Fitting a minibinder to a Streptomyces ATP-binding protein

This site on an ATP-binding protein from Streptomyces posed a problem of mixed chemistry. Its helices displayed leucines, a valine and a tyrosine, which suit oily partners, right beside acidic and basic side chains, which are costly to strip of water. A binder had to cover the first group while accommodating the second.

The target sequence: MRGVPARAAEARNFVHDLLHRTASPVDDLALVDALLVTTELVTNAQRHAGGLTGFTARIVDGYLELAVEDGSEHCPTAPAPRRPGTTGGYGWPLIQRLARTVDIALTATGKTIRVTLPL

The starting design, a helical minibinder of 67 residues: DEYADLAARVLLSDFDITVDDEQFEEVYNAFARFRRSRSKSSLEAIAKVLGEISGDSDEVKDFLGLN

This is the structural model for those sequences.
Amino acid sequence: MRGVPARAAEARNFVHDLLHRTASPVDDLALVDALLVTTELVTNAQRHAGGLTGFTARIVDGYLELAVEDGSEHCPTAPAPRRPGTTGGYGWPLIQRLARTVDIALTATGKTIRVTLPL
Amino acid sequence: DEYADLAARVLLSDFDITVDDEQFEEVYNAFARFRRSRSKSSLEAIAKVLGEISGDSDEVKDFLGLN
Repeated sequence: MRGVPARAAEARNFVHDLLHRTASPVDDLALVDALLVTTELVTNAQRHAGGLTGFTARIVDGYLELAVEDGSEHCPTAPAPRRPGTTGGYGWPLIQRLARTVDIALTATGKTIRVTLPL
Repeated sequence: DEYADLAARVLLSDFDITVDDEQFEEVYNAFARFRRSRSKSSLEAIAKVLGEISGDSDEVKDFLGLN
């Protein structure tokens, strides 16, 4: 995808369509994992970094590569210890659990978070 | 099952769905079954559990890749 998605749903639709166009079928777990990670990457940039300045998704050597750019040099961190009944703050731990690789590159104007997911 | 715990929490947060402990366990168990089976029917079961908690949602089904 080129152009910055205005909403996480737009990024999810792009990733969904990308994965459905592959020559090899992607199982449903891999698809759901990709959509969860896409959502969390986009919402992290929107909530904590003032919005996305870039988004890319592509398939490289059988992996999904996701990259999000934003204008913040602040890196994601794990939440405080879990409390019963809480549902917020778990996106970064989920990304780290699911990703094959996670790379954060600081730039002159912010950062790029690059994630690869197995398919 | 760490996946089921994280996935359930992230999804519920993404859709602003408030749950009690029993409801959380239902969502958690649905994700745990889905992780093990990887089947479309177990994925549909996640959507069914969420529909019982928060009402049917095309947005949730779209999120799960069911539509």

All structures and effects described here came from a computational model, and none has been verified by experiment. Each mutant carried one replacement and was compared with the parent sequence, meaning the best design up to that point.

The L6I mutant's predicted affinity for the target decreased. In the binder's first helix, L6 had nestled against target residues Y90, P93, L94 and R97, whereas isoleucine reached only L94. The two are isomers, but isoleucine branches closer to the backbone, which probably gave it the wrong shape for this patch.

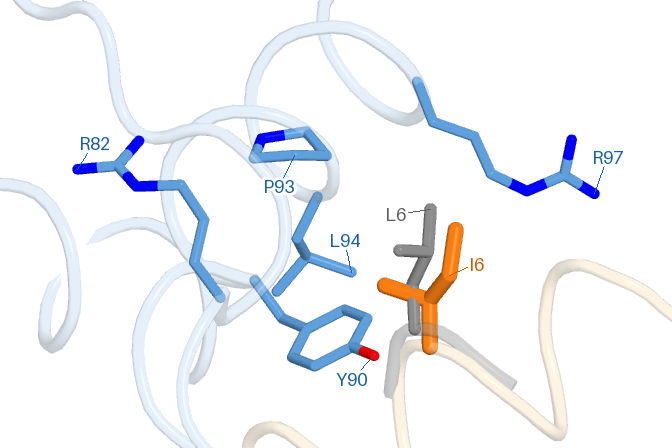
L6I beside target Y90, P93, L94 and R97, with the old side chain gray, the new one orange and target residues blue. Each close-up shows one of several predicted models, with close polar atoms joined by dashes; the discussion ignores those that don't recur across predictions.

For the D14Q mutant, the interface was predicted to bind no differently. The binder's D14 had sat near a like charge, target E40. Neutral glutamine hydrogen bonded to E40 and the backbone of target L36, and rested against T39. Binder L6 and F63 each lost a contact, however, which may have offset the tidier chemistry.

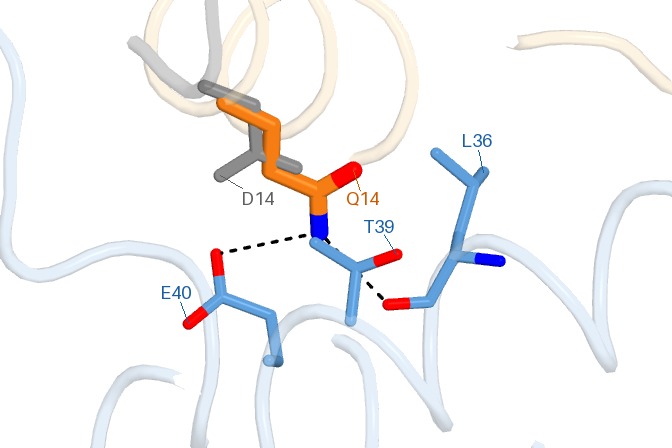
D14Q with target L36, T39 and E40.

Binding-wise, the S13E mutant was unchanged in the model. Serine, also in the first helix, had only grazed target T87, while glutamate reached G88 in the same loop and hydrogen bonded to its backbone. Such a bond may be worth little when water can supply an equivalent.

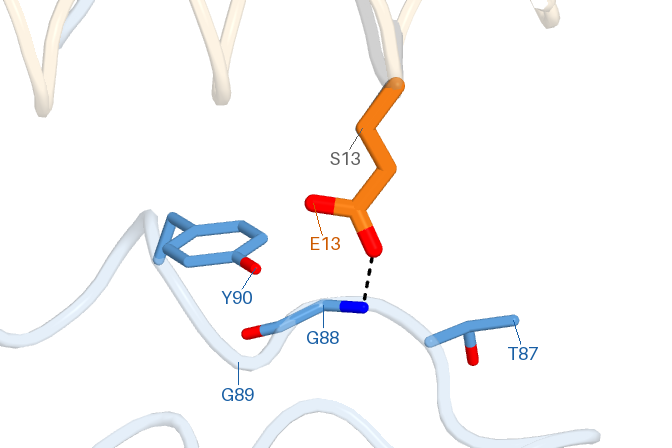
S13E with target T87, G88, G89 and Y90.

The G65N mutant's computed affinity was maintained. Near the binder's C-terminus, glycine had brushed target H16, L31 and L35. Asparagine hydrogen bonded to H16 and leaned on L31, but binder L43 and F63 each gave up a contact. The parent sequence remained the starting design.

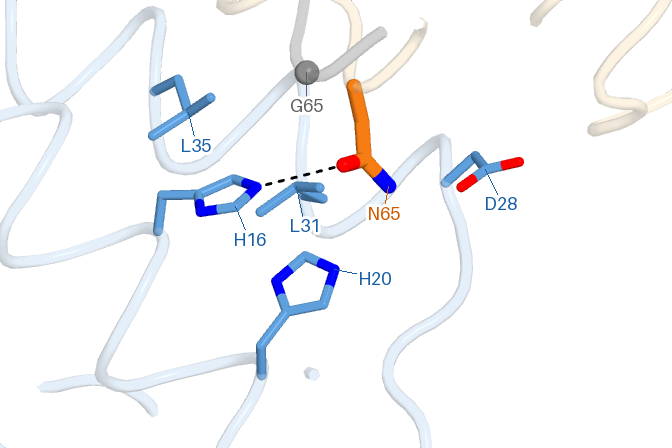
G65N with target H16, L31 and L35.

With R35V, the modelled interface bound worse. Arginine in the binder's second helix had been close to target R97, and valine removed that like-charge pairing while scarcely reaching target L29. The contacts did not explain the decline, although valine's modest tendency to form helices may have contributed.

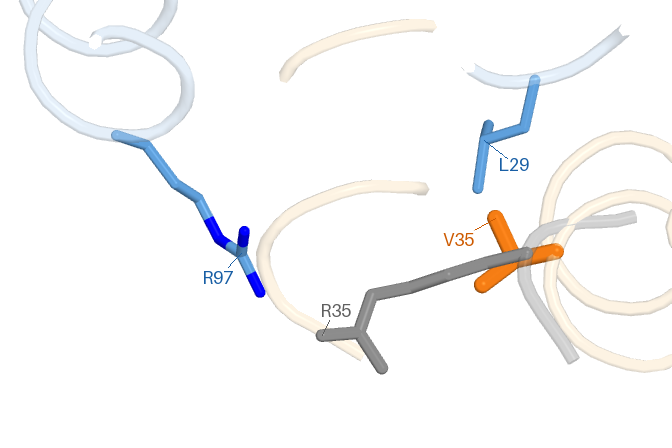
R35V with target L29 and R97.

In predicted binding, the L64Y mutant was impaired. Leucine in the binder's fourth helix had made only glancing contact with target V32. Tyrosine settled against it properly, and other contacts appeared elsewhere, so the interface offered no obvious reason for the setback.

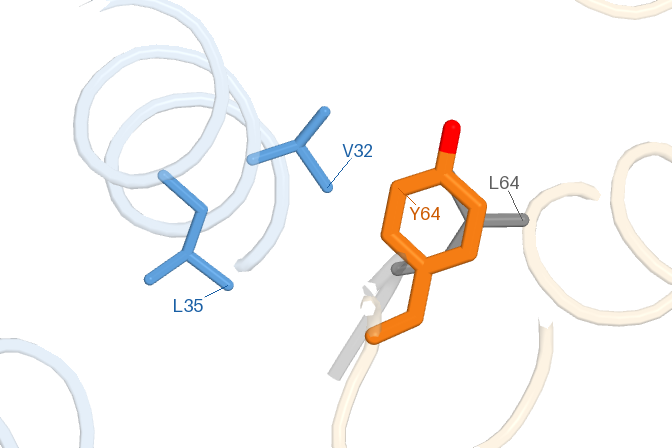
L64Y with target V32 and L35.

The L64R mutant's expected affinity decreased. Arginine found no stable partner on the target, and binder L6, L43 and F63 each lost a contact, though others were gained. Since the original leucine hardly met the target, its job may have been to support the binder's own fold.

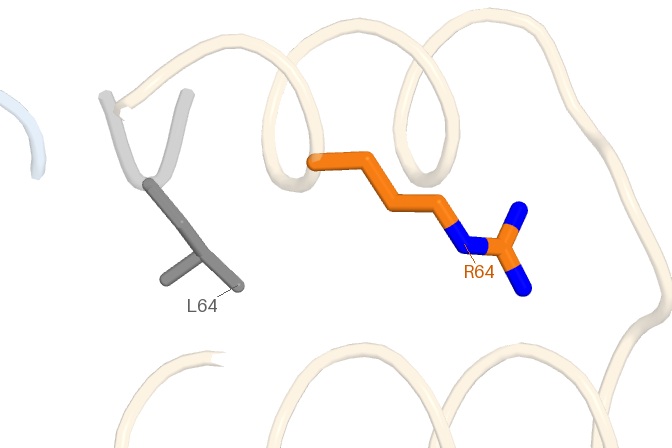
L64R with the old binder laid onto the new pose, and no target residue near enough to draw.

For the R38I mutant, the interface was computed to bind worse. From a binder loop, R38 had formed a salt bridge with target D27 and lain against L29. Isoleucine kept L29 and added target D28, but this put an oily group beside acidic residues, plausibly a poor exchange for a positive charge.

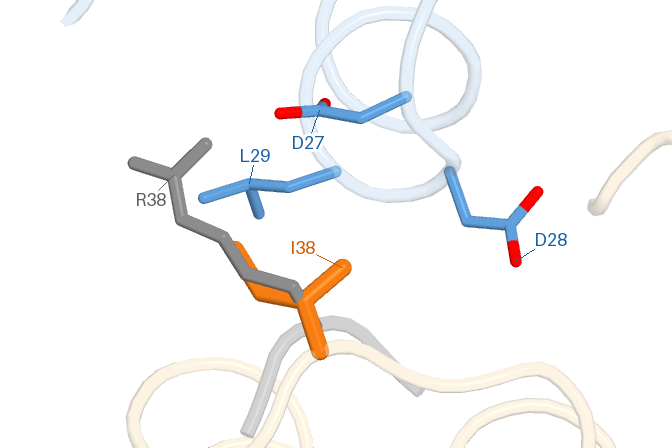
R38I with target D27, D28 and L29.

As for binding, the F34Y mutant was predicted to be severely impaired. The phenylalanine in the binder's second helix had covered target D28, L29 and V32. Tyrosine hydrogen bonded to the backbone of D28 and L29 but lost V32, and the bridge from binder R38 to target D27 broke. Accommodating one hydroxyl apparently pulled the ring out of its seat.

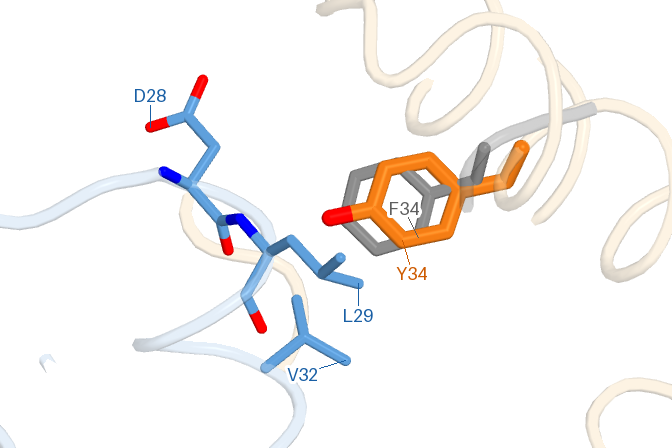
F34Y with target D28, L29 and V32.

The L6H mutant's modelled affinity fell. Histidine retained target Y90 and L94 but missed P93 and R97. A flat, polar ring seemed a poor substitute for leucine on this largely nonpolar patch.

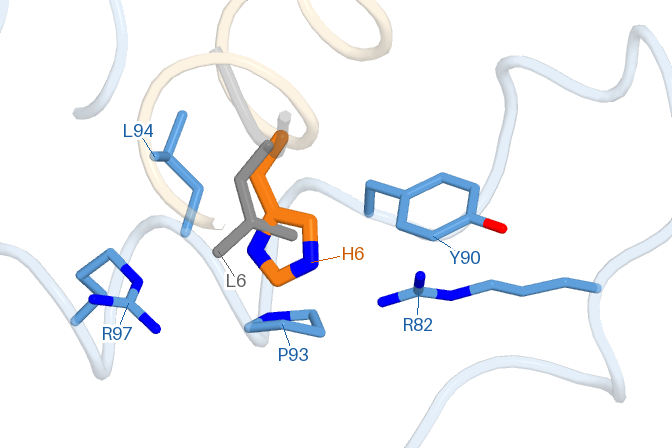
L6H with target Y90, P93, L94 and R97.

For V10I, the interface was expected to bind worse. Valine in the binder's first helix had fitted against target E40, Y90 and L94. Isoleucine traded E40 for L36 and G91, while binder L6 lost its contact with target R97. The extra carbon may have nudged the helix out of its preferred position.

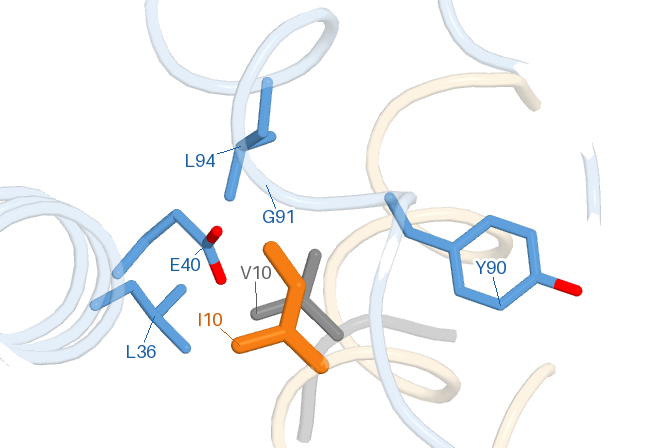
V10I with target L36, E40, Y90, G91 and L94.

Binding-wise, the L6Y mutant was badly impaired in the prediction. Of leucine's target partners, tyrosine kept only L94, turning instead to L36 and a hydrogen bond with E40. The whole binder shifted, and its R9 left target Y90. Together with isoleucine and histidine, this suggested a site that was particular about shape.

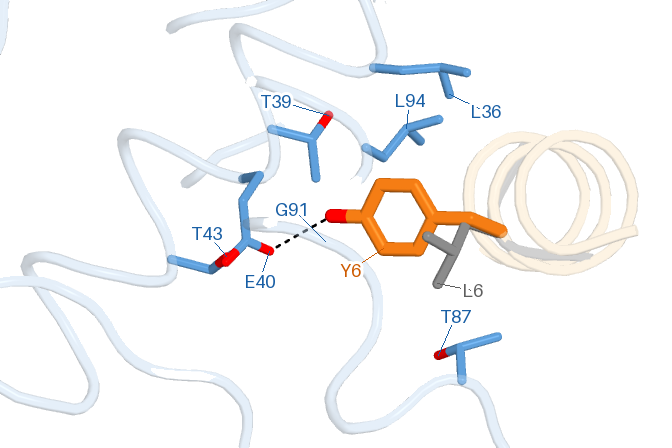
L6Y with target L36, E40 and L94, and the old binder laid onto the new pose.

The L64S mutant's predicted affinity dropped sharply. Serine lost even the light touch on target V32, and neighboring binder F63 came away from target R12 and T39. Aromatic, charged and small polar replacements had now all fared worse, consistent with L64 holding this end of the binder in place.

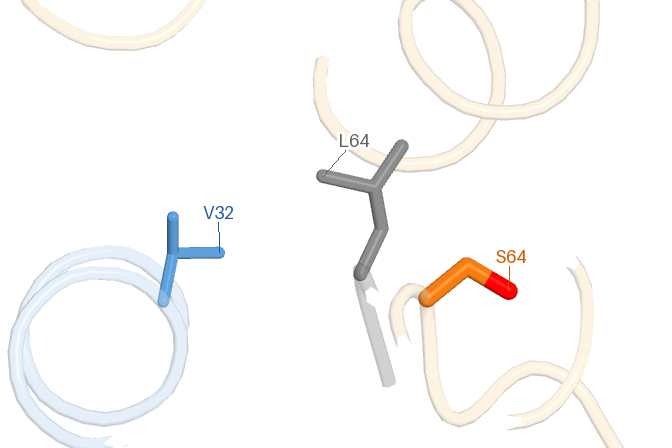
L64S with target V32.

With F34K, the computed interface bound far worse. Lysine might have paired with the target's nearby aspartates, but it merely skimmed L29 and abandoned D28 and V32. Charge apparently could not replace the ring's broad nonpolar face.

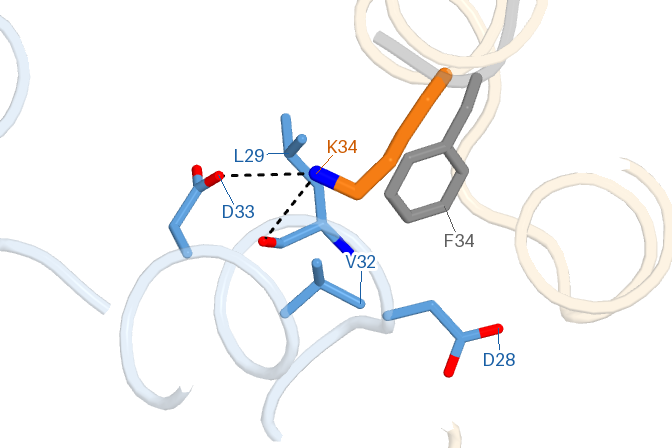
F34K with target D28, L29, V32 and D33.

In modelled binding, the F63Y mutant was improved, and it became the parent sequence. Both rings, on the binder's fourth helix, lay against target R12, L36 and T39, so the contacts did not reveal the source of the gain. These partly polar surroundings may simply have suited a hydroxyl better than those of binder F34 did.

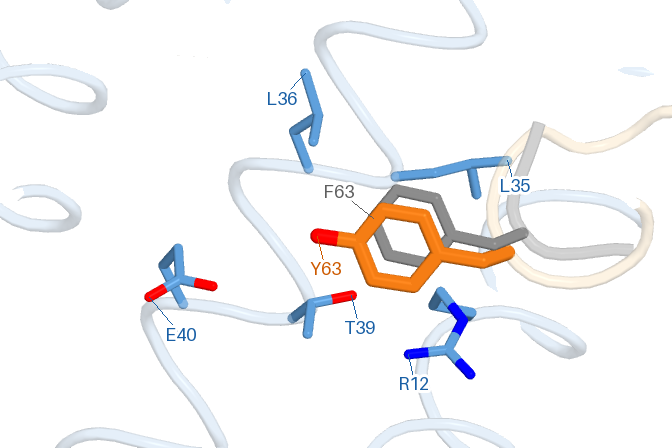
F63Y with target R12, L36 and T39.

The R38K mutant's expected affinity held level with the new parent sequence, which was retained. Lysine stayed against target L29 but lost the salt bridge to D27. Isoleucine had lost it too and done worse, so a long, positive side chain seemed to matter more than that particular bridge.

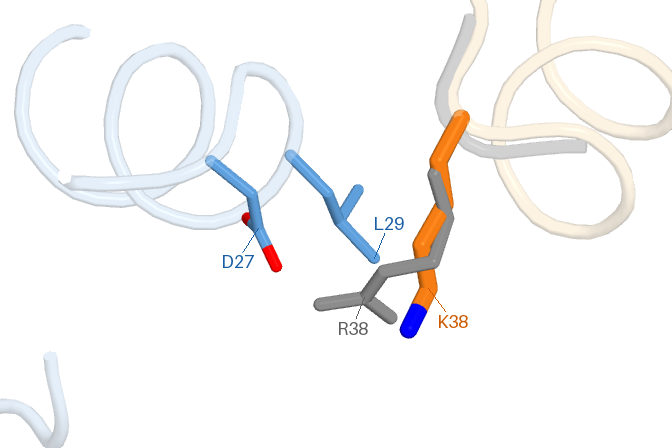
R38K with target D27 and L29.

For the F34P mutant, the interface was predicted to bind far worse. Proline made no lasting contact with the target, and binder R38 again parted from target D27. Besides removing the aromatic ring, proline probably strained the helix, since it lacks a backbone hydrogen to donate.

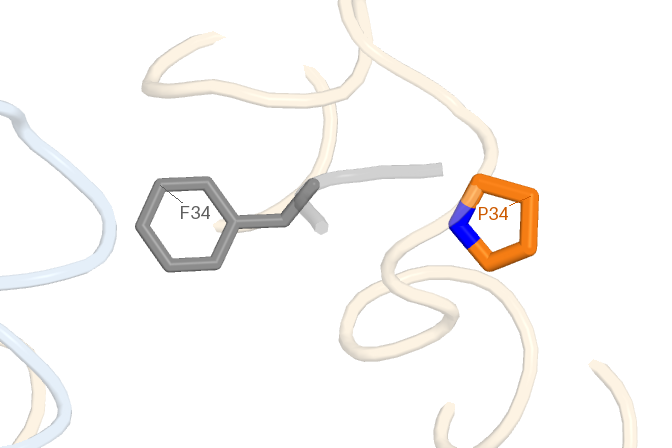
F34P with the old binder laid onto the new pose, and no target residue near enough to draw.

Binding-wise, the Y3N mutant was computed to be improved, and it became the parent sequence, with F63Y carried along. Near the binder's N-terminus, tyrosine had touched target L29 and L98 and hydrogen bonded to D33. Asparagine instead lay against target R97 and hydrogen bonded to it. Meanwhile, binder R35 left R97, settling on target L29 and forming a salt bridge with D33. The smaller side chain seemed to have made room for arginine to exchange a repulsion for an attraction.

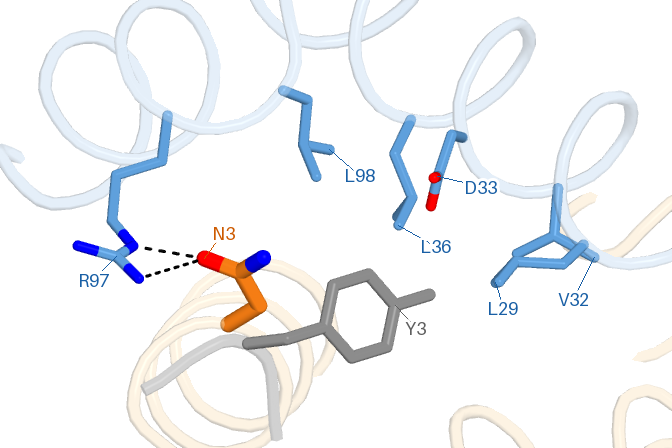
Y3N with target L29, D33, R97 and L98.

When R38K was tried on this parent sequence, predicted affinity was again maintained. As before, lysine kept target L29 and gave up the bridge to D27, and the replacement was not adopted.

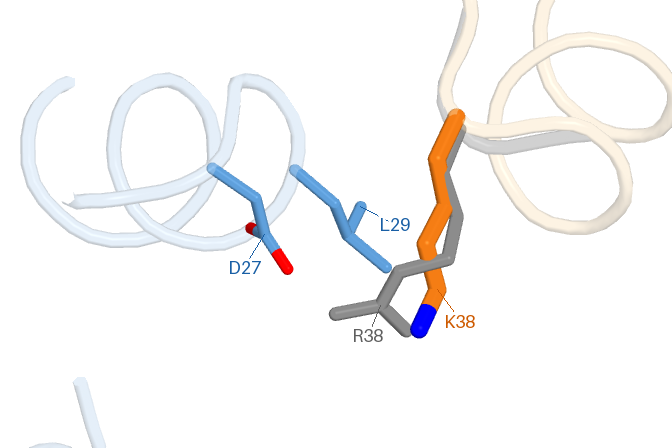
R38K in the updated binder, with target D27 and L29.

The best design overall combined Y3N and F63Y. Its interface was modelled with confidence, and it was predicted to bind better than the starting design.

The final sequence: DENADLAARVLLSDFDITVDDEQFEEVYNAFARFRRSRSKSSLEAIAKVLGEISGDSDEVKDYLGLN

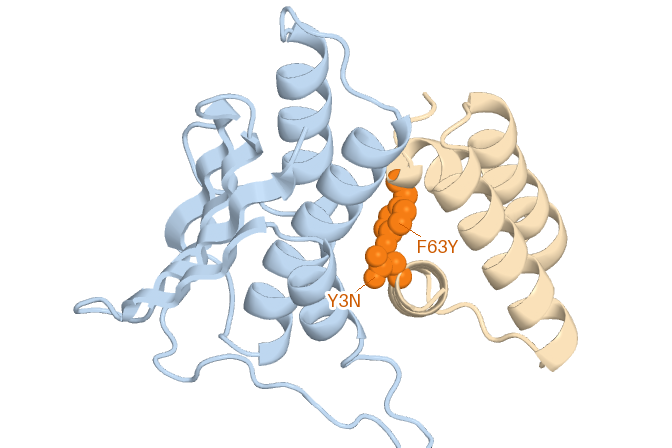
The final complex, with the target pale blue, the binder pale orange and the side chains that differ from the start as orange spheres.

For this target, the predictions favored closely fitted nonpolar side chains at three binder positions: leucine at 6 against target Y90, P93, L94 and R97, valine at 10 against Y90 and L94, and phenylalanine at 34 over D28, L29 and V32. Around these, they favored tyrosine at binder position 63 beside target L36 and T39, a small polar residue such as asparagine at 3 facing target R97, arginine at 35 within reach of target D33, and arginine or lysine at 38 near target D27. Leucine at binder position 64 was worth keeping despite its slight contact.

The predictions argued against adding bulk or polarity at the three nonpolar positions, changing the branching at binder position 6, putting proline at 34, or swapping the arginines at 35 and 38 for branched, oily residues. Extra hydrogen bonds from binder positions 13, 14 and 65 brought no clear predicted benefit.